# Substitutions in a nanobody against a Myxococcia DUF177 domain-containing protein

Target, the DUF177 domain-containing protein (possibly a single domain of it): MDHRFVIDVHEVPTHEGSWVFPIPQEWGRGAFEGCEVEALEEPGELEVRVTKTGEGYLVEGRVRLTVAATCVRCLQPVPLEIDAPIAALYVPGPAGEPAGAGDDEAGEDEEPRPDDGPEVEHFQDHRLVLDSYVRDTVLLEVPMNPRCAVECRLPERPRGAS

Starting nanobody, numbered sequentially along the chain: QVQLQESGGGLVQPGGSLRLSCAASGRTFSTGILGWFRQAPGKGREFVASIGSAGDLIDYTDSVKGRFTISRDNAKNTMYLQMNNLKPEDTATYYCARGKYGQNSHYVDGYEHWGQGTQVTVSS

Folding the sequences together gives this model.
Amino acid sequence: MDHRFVIDVHEVPTHEGSWVFPIPQEWGRGAFEGCEVEALEEPGELEVRVTKTGEGYLVEGRVRLTVAATCVRCLQPVPLEIDAPIAALYVPGPAGEPAGAGDDEAGEDEEPRPDDGPEVEHFQDHRLVLDSYVRDTVLLEVPMNPRCAVECRLPERPRGAS
Amino acid sequence: QVQLQESGGGLVQPGGSLRLSCAASGRTFSTGILGWFRQAPGKGREFVASIGSAGDLIDYTDSVKGRFTISRDNAKNTMYLQMNNLKPEDTATYYCARGKYGQNSHYVDGYEHWGQGTQVTVSS
């Protein structure tokens, strides 16, 4: 697997640093494979600040990328401009369980836990690998029902086929 | 091919203000991180501030926080450094530069396309 967004934590010696990465089309072709989203030729941009916090690293920033999604009305590709913040806490150790499903149990006093902290990711070998987080962030910004910005007509439907 | 040129330096009294400009030529100004560095006589070039392509992701070295404000205007291909409450220790040649992809933008080695510098002197 050829990762693109890798930060060596040895490059954060004074507790903080910032990085910029291009998001090339070929990365998006791999990252969005099997999704109803296609990478476009114009590269995107990932900008992040990394702050050392305890044994982990807080990664904050922004991903900017244009992708194509399928319009639910005319079934033609629709460019979507993604401009999303990212924030994740990378902690050492293998990617254990944040399987995400049915997480946590409420306390007996019915106090819901706040979910406003940053997402928790894991890293090994002194490498912060942001690729899957960037992919997931982009995909979460795609509407469930993408539509052309202007009017469109109903054509035949080539949906999800080869 | 980006070329950067600083302007706006000068001599100012302690407590005064200056606004530095960094003008860019070329089509790549609207992408990437841009930064300001400074170099006092006999010292190395040190990080002052950086700003992301959308005008956010702003960082400052501790000694200028609250006194300096970095900004950029991509329509004018210009980055600015507003320096308020200037102190004698701010005396230096100030440089602008563009951050390299995949490199830490808080360090000199993470930057390229350096401007020629503009002198700021704070003296009573």

All structures and outcomes below were computed, and none has been tested in the laboratory.

## CDR3 and CDR1 along the target's strands

The first variant carried p.Ser105Leu in CDR3. The serine lay against target Ser18 and hydrogen-bonded to its backbone through both main chain and side chain. The variant ranked higher and became the template. Leucine kept the main-chain bond and still rested on Ser18, suggesting that nonpolar bulk served better here than a hydroxyl. Small shifts elsewhere, such as binder Ile33 reaching target Glu47, may also have contributed.

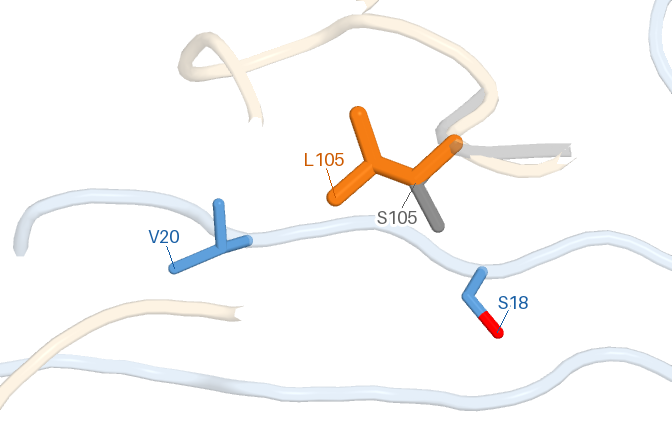
p.Ser105Leu beside target Ser18 and Val20, with the old side chain in gray, the new one in orange and target residues in blue. Throughout, dashed lines are the polar contacts of just the one model drawn; the description keeps to bonds found in a majority of the models.

In CDR1, p.Thr31His replaced a threonine that only grazed target Glu45 and Arg64. Predicted affinity was about the same, and the template was kept. Histidine settled against Glu45, but this peripheral contact apparently added little.

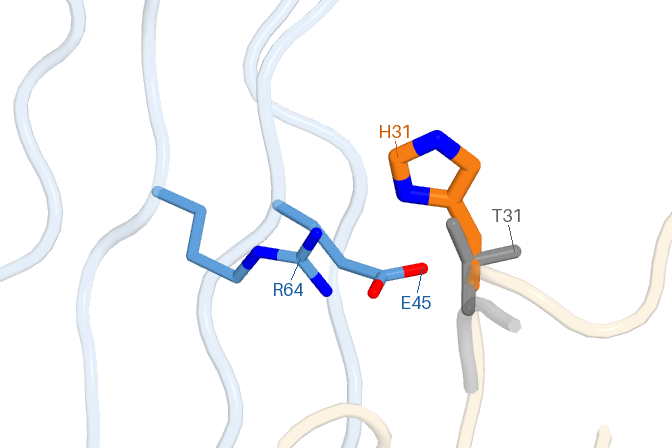
p.Thr31His near target Glu45 and Arg64.

The substitution p.Tyr101Pro removed a CDR3 ring that covered target Val20, Phe21 and Pro22. It came out level in the prediction and was not adopted. Proline touched only Pro22, while binder Ser53 gained a hydrogen bond to target Glu45 and binder Leu57 reached target Val48. These gains, or a stiffer loop, may have offset the lost surface.

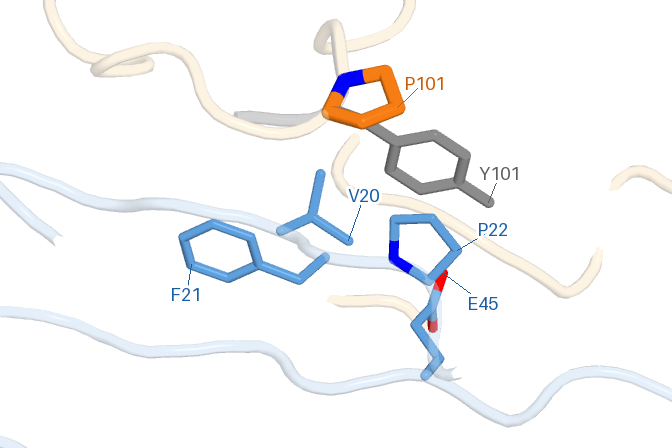
p.Tyr101Pro with target Val20, Phe21, Pro22 and Glu45.

Next, p.Leu105Tyr altered the residue paired by its backbone with target Ser18. The result was a large predicted loss. The nanobody could no longer be placed reliably on the target, perhaps because a long, rigid aromatic side chain did not fit where the two backbones met.

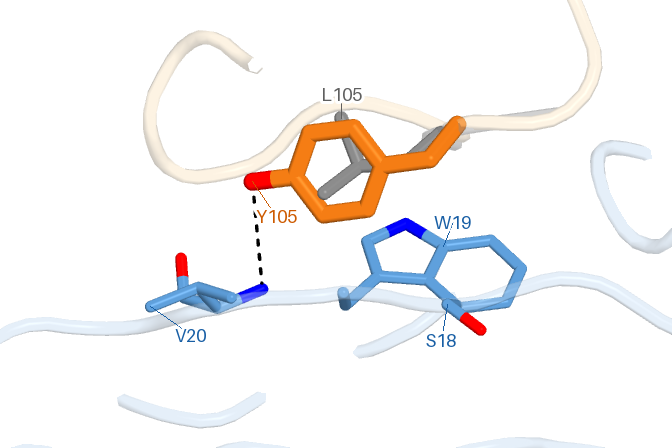
p.Leu105Tyr with target Ser18, Trp19 and Val20.

With p.Tyr101Met, a flexible chain replaced the ring over target Val20, Phe21 and Pro22. This variant ranked lower. Methionine reached the same residues, so the contacts alone did not explain the loss. Since proline had been tolerated, rigidity may have mattered more than reach.

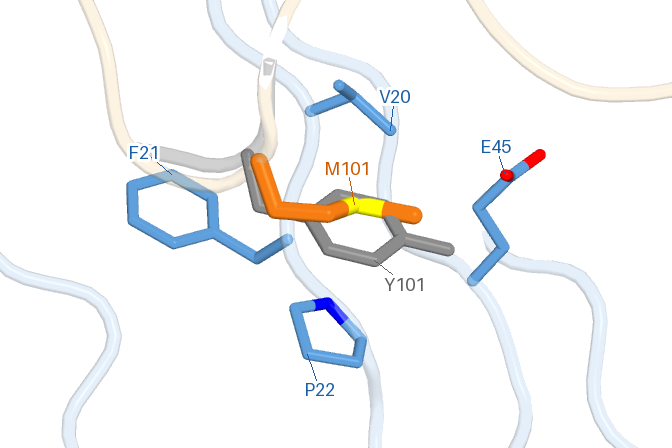
p.Tyr101Met with target Val20, Phe21, Pro22 and Glu45.

The CDR1 substitution p.Gly32His added a side chain where the binder's backbone hydrogen-bonded to target Glu45. Predicted affinity fell. Histidine made no consistent contact with the target, and the backbone bond disappeared. The close approach probably depended on glycine's small size or conformational freedom.

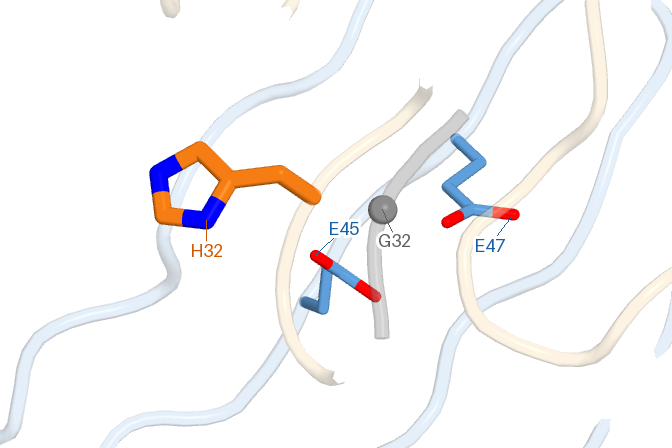
p.Gly32His near target Glu45 and Glu47.

## CDR2 and the CDR3 loop

In CDR2, p.Leu57Trp enlarged a residue that rested on target Glu47 and Gly61. The variant came out ahead in the prediction and became the template. Tryptophan kept those contacts, extended over target Val48 and Arg49, and hydrogen-bonded to target Ser18. Its broad indole appeared to bridge neighboring strands, outweighing the loss of backbone hydrogen bonds from binder Gly32 and Ser53.

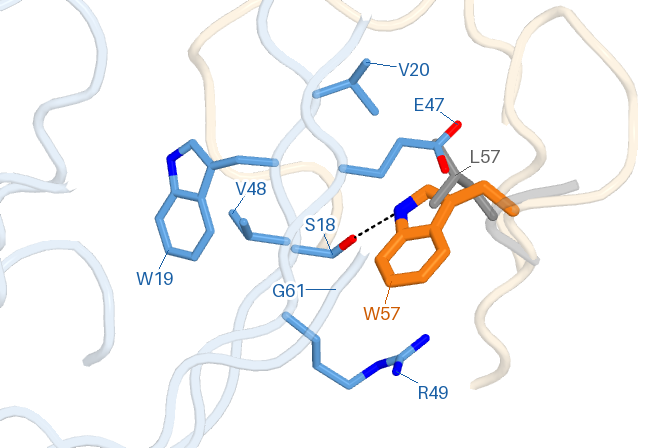
p.Leu57Trp, with the old binder laid onto the new pose, among target Ser18, Trp19, Val20, Glu47, Val48, Arg49 and Gly61.

One variant combined p.Asp56Leu in CDR2 with p.His106Ser and p.Tyr107Arg in CDR3. Asp56 had formed salt bridges with target Arg62 and Arg64, despite lying near the like-charged Glu47. His106 had lain against target Glu16 and Gly17, and Tyr107 against target Pro13 and Thr14, hydrogen-bonding to the latter. The combination ranked far lower. Leu56 merely leaned on Arg62, Ser106 skimmed the surface, and Arg107 found no lasting partner. Losing the salt bridges and the histidine's packing was a plausible cause, although no substitution could be singled out.

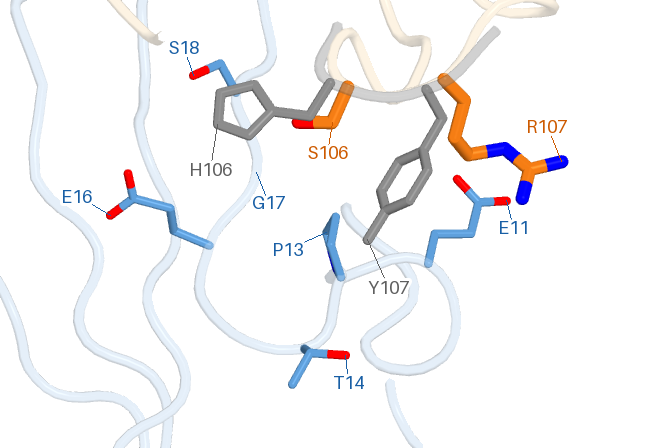
p.His106Ser and p.Tyr107Arg near target Glu11, Pro13, Thr14, Glu16, Gly17 and Ser18.

Another combined p.Asp59His in CDR2 with p.Gly102Asn and p.Tyr107Ile. Asp59 had hydrogen-bonded to target Ser18 and formed a salt bridge with target Arg49. Gly102 had paired with the backbone of target Val20, and Tyr107 had engaged target Pro13 and Thr14. The prediction was essentially unchanged, so the template stayed. His59 lost the polar bonds but lay against Ser18, and Ile107 retained only Pro13. Asn102 kept the backbone pairing and reached target Phe21, while binder His106 gained a hydrogen bond to Ser18. Gains and losses may have canceled.

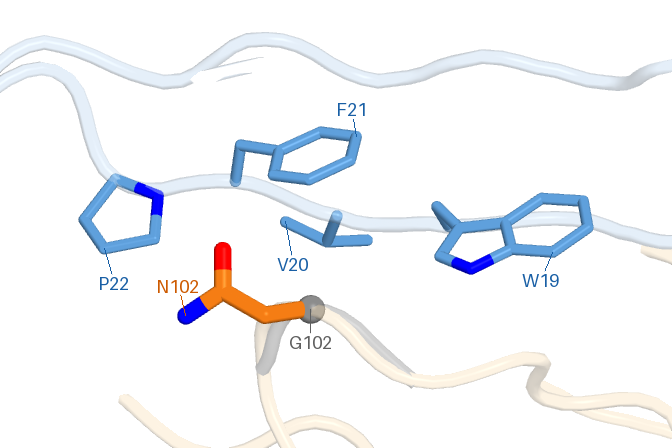
p.Gly102Asn with target Trp19, Val20, Phe21 and Pro22.

The substitutions p.Tyr101Trp, p.Asn104Tyr and p.Leu105Trp were made together in CDR3. Tyr101 had covered target Val20 to Pro22 and, in this template, hydrogen-bonded to target Glu45. Asn104 had bonded to the backbone of target Glu11 and Ser18, and Leu105 had lain on target Ser18 and Trp19. Predicted affinity fell sharply, and no dependable binding arrangement emerged. Crowding was a likely reason, consistent with the earlier tyrosine at position 105, but the individual effects were not separated.

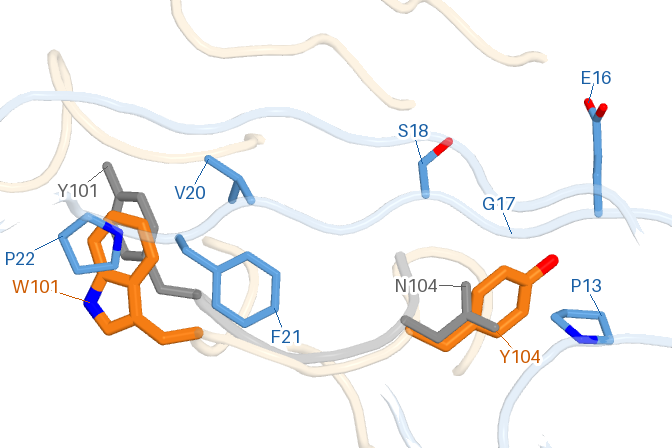
p.Asn104Tyr and p.Tyr101Trp with target Pro13, Glu16, Gly17, Ser18, Val20, Phe21 and Pro22.

On its own, p.Tyr107His changed the residue that touched target Pro13 and hydrogen-bonded to target Thr14. It ranked about level and was not retained. Histidine held no stable contact, implying that the tyrosine's interactions with this target loop contributed little.

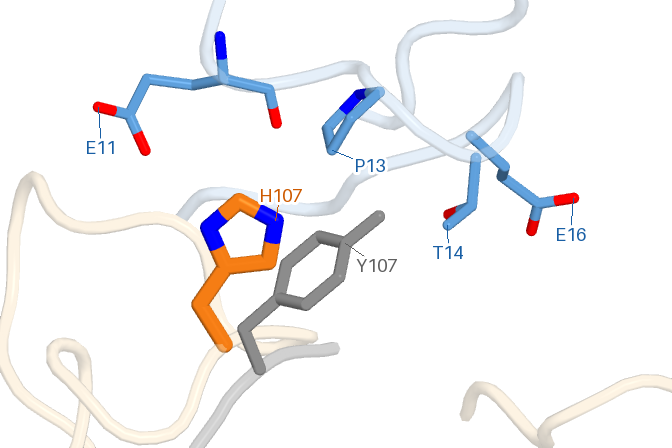
p.Tyr107His near target Glu11, Pro13, Thr14 and Glu16.

The substitution p.Asn104Ser shortened a residue that bonded to the backbone of target Glu11 and Ser18 and lay against target Gly17 and Trp19. This variant came out behind in the prediction. Only the Trp19 contact survived. Serine was probably too short to replace an amide that could both donate and accept hydrogen bonds across the gap.

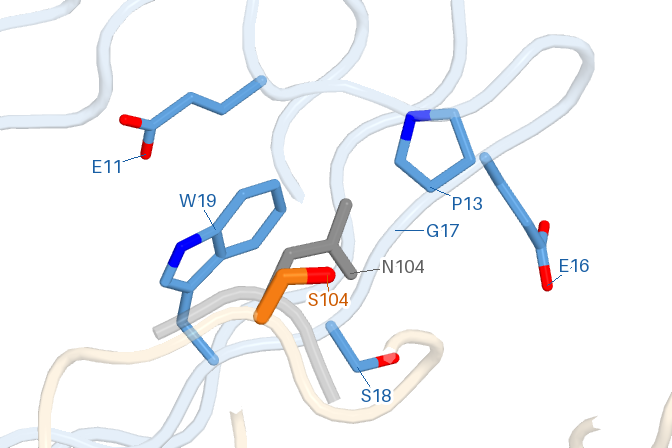
p.Asn104Ser with target Glu11, Pro13, Glu16, Gly17, Ser18 and Trp19.

## Across the target's sheet

With p.Trp57Tyr, a smaller aromatic replaced the indole that spanned target Glu47, Val48, Arg49 and Gly61 and bonded to Ser18. A large predicted loss followed. Tyrosine touched only Glu47 and Gly61, much as leucine had. Aromatic character alone therefore seemed insufficient, and the indole's size and shape were probably important.

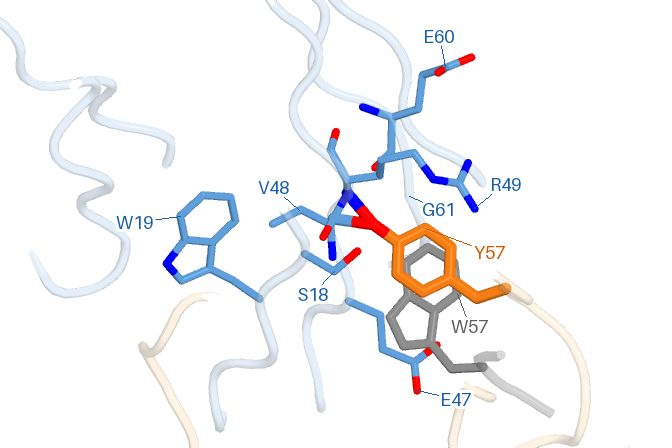
p.Trp57Tyr with target Ser18, Trp19, Glu47, Val48, Arg49, Glu60 and Gly61.

In CDR3, p.Gln103Arg placed a charge on a residue that only brushed target Ser18 and Trp19. The ranking hardly moved, and glutamine was kept. Arginine was just as loosely engaged, suggesting that this side chain faced mostly solvent.

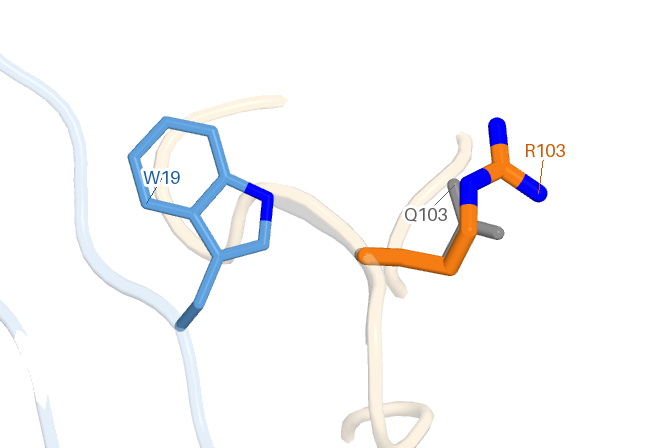
p.Gln103Arg near target Trp19.

A further variant joined p.Trp57Met, p.Gln103Phe and p.Tyr107Asn. These replaced the indole spanning the target's strands, the glutamine at the margin of target Trp19, and the tyrosine on target Pro13 and Thr14. It fell far behind in the prediction. Met57 touched only target Val48, Phe103 remained marginal, and Asn107 made no persistent contact. Because positions 103 and 107 had tolerated other changes, loss of the tryptophan was the likeliest cause, though it was not isolated here.

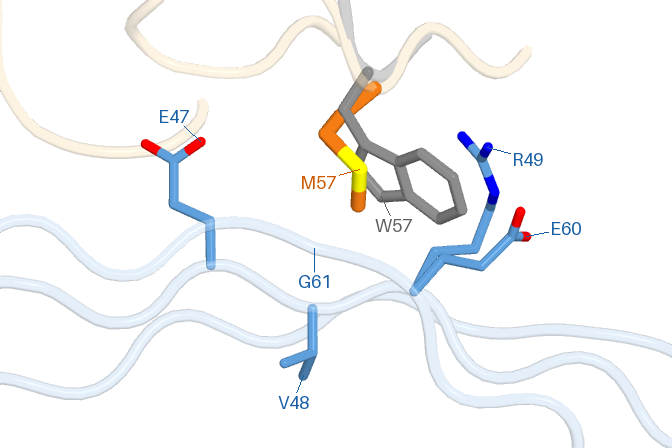
p.Trp57Met, with the old binder laid onto the new pose, beside target Glu47, Val48, Arg49, Glu60 and Gly61.

The substitution p.Tyr101Ser removed the ring that covered target Val20, Phe21 and Pro22 and bonded to target Glu45. The variant ranked much lower. Serine contacted only Pro22, as the tolerated proline had in an earlier template, so lost contacts were not the whole explanation. Serine may have supplied neither the nonpolar surface nor the rigidity of a ring.

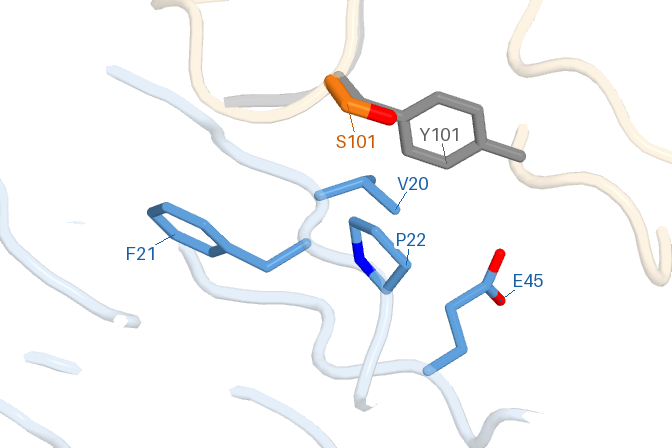
p.Tyr101Ser with target Val20, Phe21, Pro22 and Glu45.

The CDR2 substitution p.Ala54Arg was combined with p.Gly102Ser and p.Tyr107Thr. Ala54 had scarcely reached target Arg64, Gly102 had paired with the backbone of target Val20, and Tyr107 had engaged target Pro13 and Thr14. This combination brought a predicted gain and became the template. Arg54 formed a salt bridge with target Glu45 and lay against Arg64 despite their like charges. Ser102 kept the backbone pairing and added contact with target Phe21. Thr107 had no regular partner, and binder Asp56 lost its salt bridge to target Arg62. The new charge pair and the Phe21 contact could each have helped, but neither was tested alone.

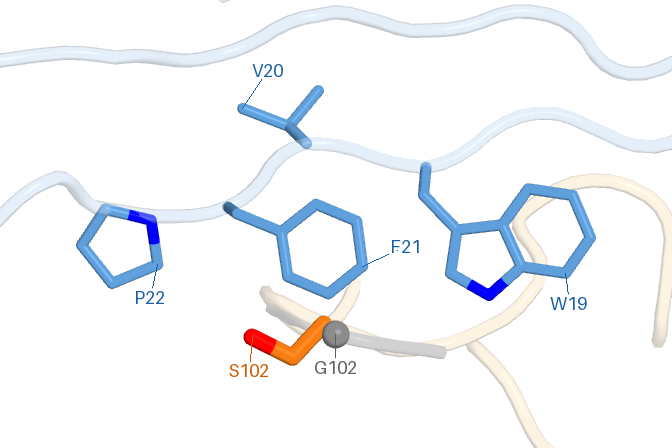
p.Gly102Ser with target Trp19, Val20, Phe21 and Pro22.

Also in CDR2, p.Ser53Ile replaced a serine that by then made only faint contact with target Glu45. The variant was expected neither to help nor to hurt, and was not adopted. Isoleucine remained equally peripheral. Binder Tyr101 lost its hydrogen bond to Glu45, apparently at little cost.

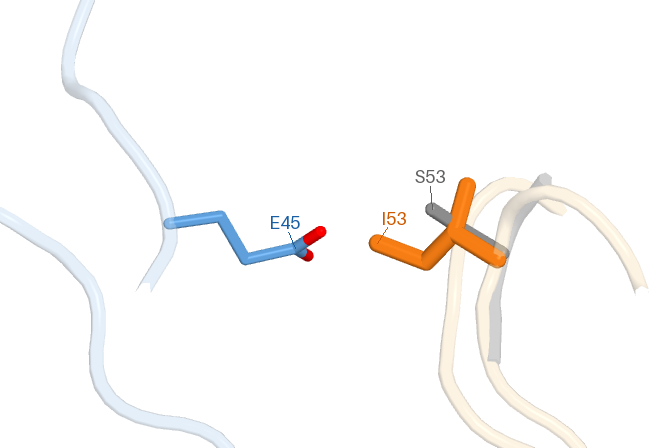
p.Ser53Ile near target Glu45.

## The whole interface

The best design carried p.Ala54Arg, p.Leu57Trp, p.Gly102Ser, p.Ser105Leu and p.Tyr107Thr. It ranked far higher than the starting nanobody, and its interface was predicted with confidence.

Final sequence: QVQLQESGGGLVQPGGSLRLSCAASGRTFSTGILGWFRQAPGKGREFVASIGSRGDWIDYTDSVKGRFTISRDNAKNTMYLQMNNLKPEDTATYYCARGKYSQNLHTVDGYEHWGQGTQVTVSS

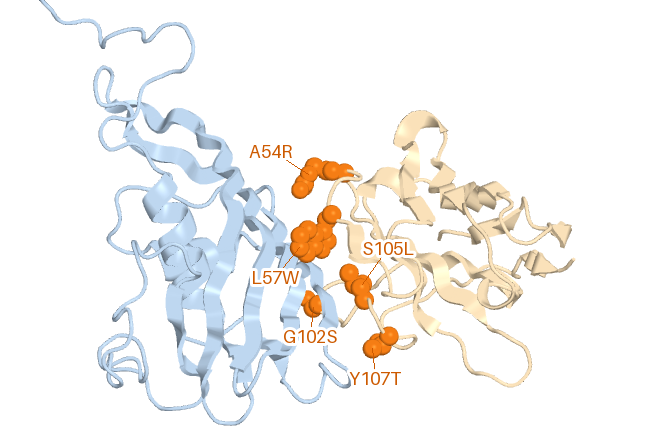
The final complex, with the target in pale blue, the binder in pale orange and side chains that differ from the start as orange spheres.

The predictions favored a CDR3 whose backbone paired with target Ser18 and Val20 through binder positions 105 and 102. Leucine suited position 105, and position 102 accepted small polar residues that reached target Phe21. Asparagine at 104 tied the loop to the backbone of target Glu11 and Ser18. Position 101 did best with a ring, tyrosine or proline, against target Pro22. In CDR2, the clearest preference was for tryptophan at 57, spread over target Glu47, Val48, Arg49 and Gly61.

Around this core, the favored design paired binder Arg54, Asp56 and Asp59 with target Glu45, Arg64 and Arg49, respectively, and kept binder His106 against target Glu16 and Gly17. These residues were varied only in combinations, so their individual value remained uncertain. Binder positions 31, 53, 103 and 107 tolerated change. The predictions argued against large aromatics at 105, smaller replacements for Trp57, serine at 104, methionine or serine at 101, and histidine in place of Gly32.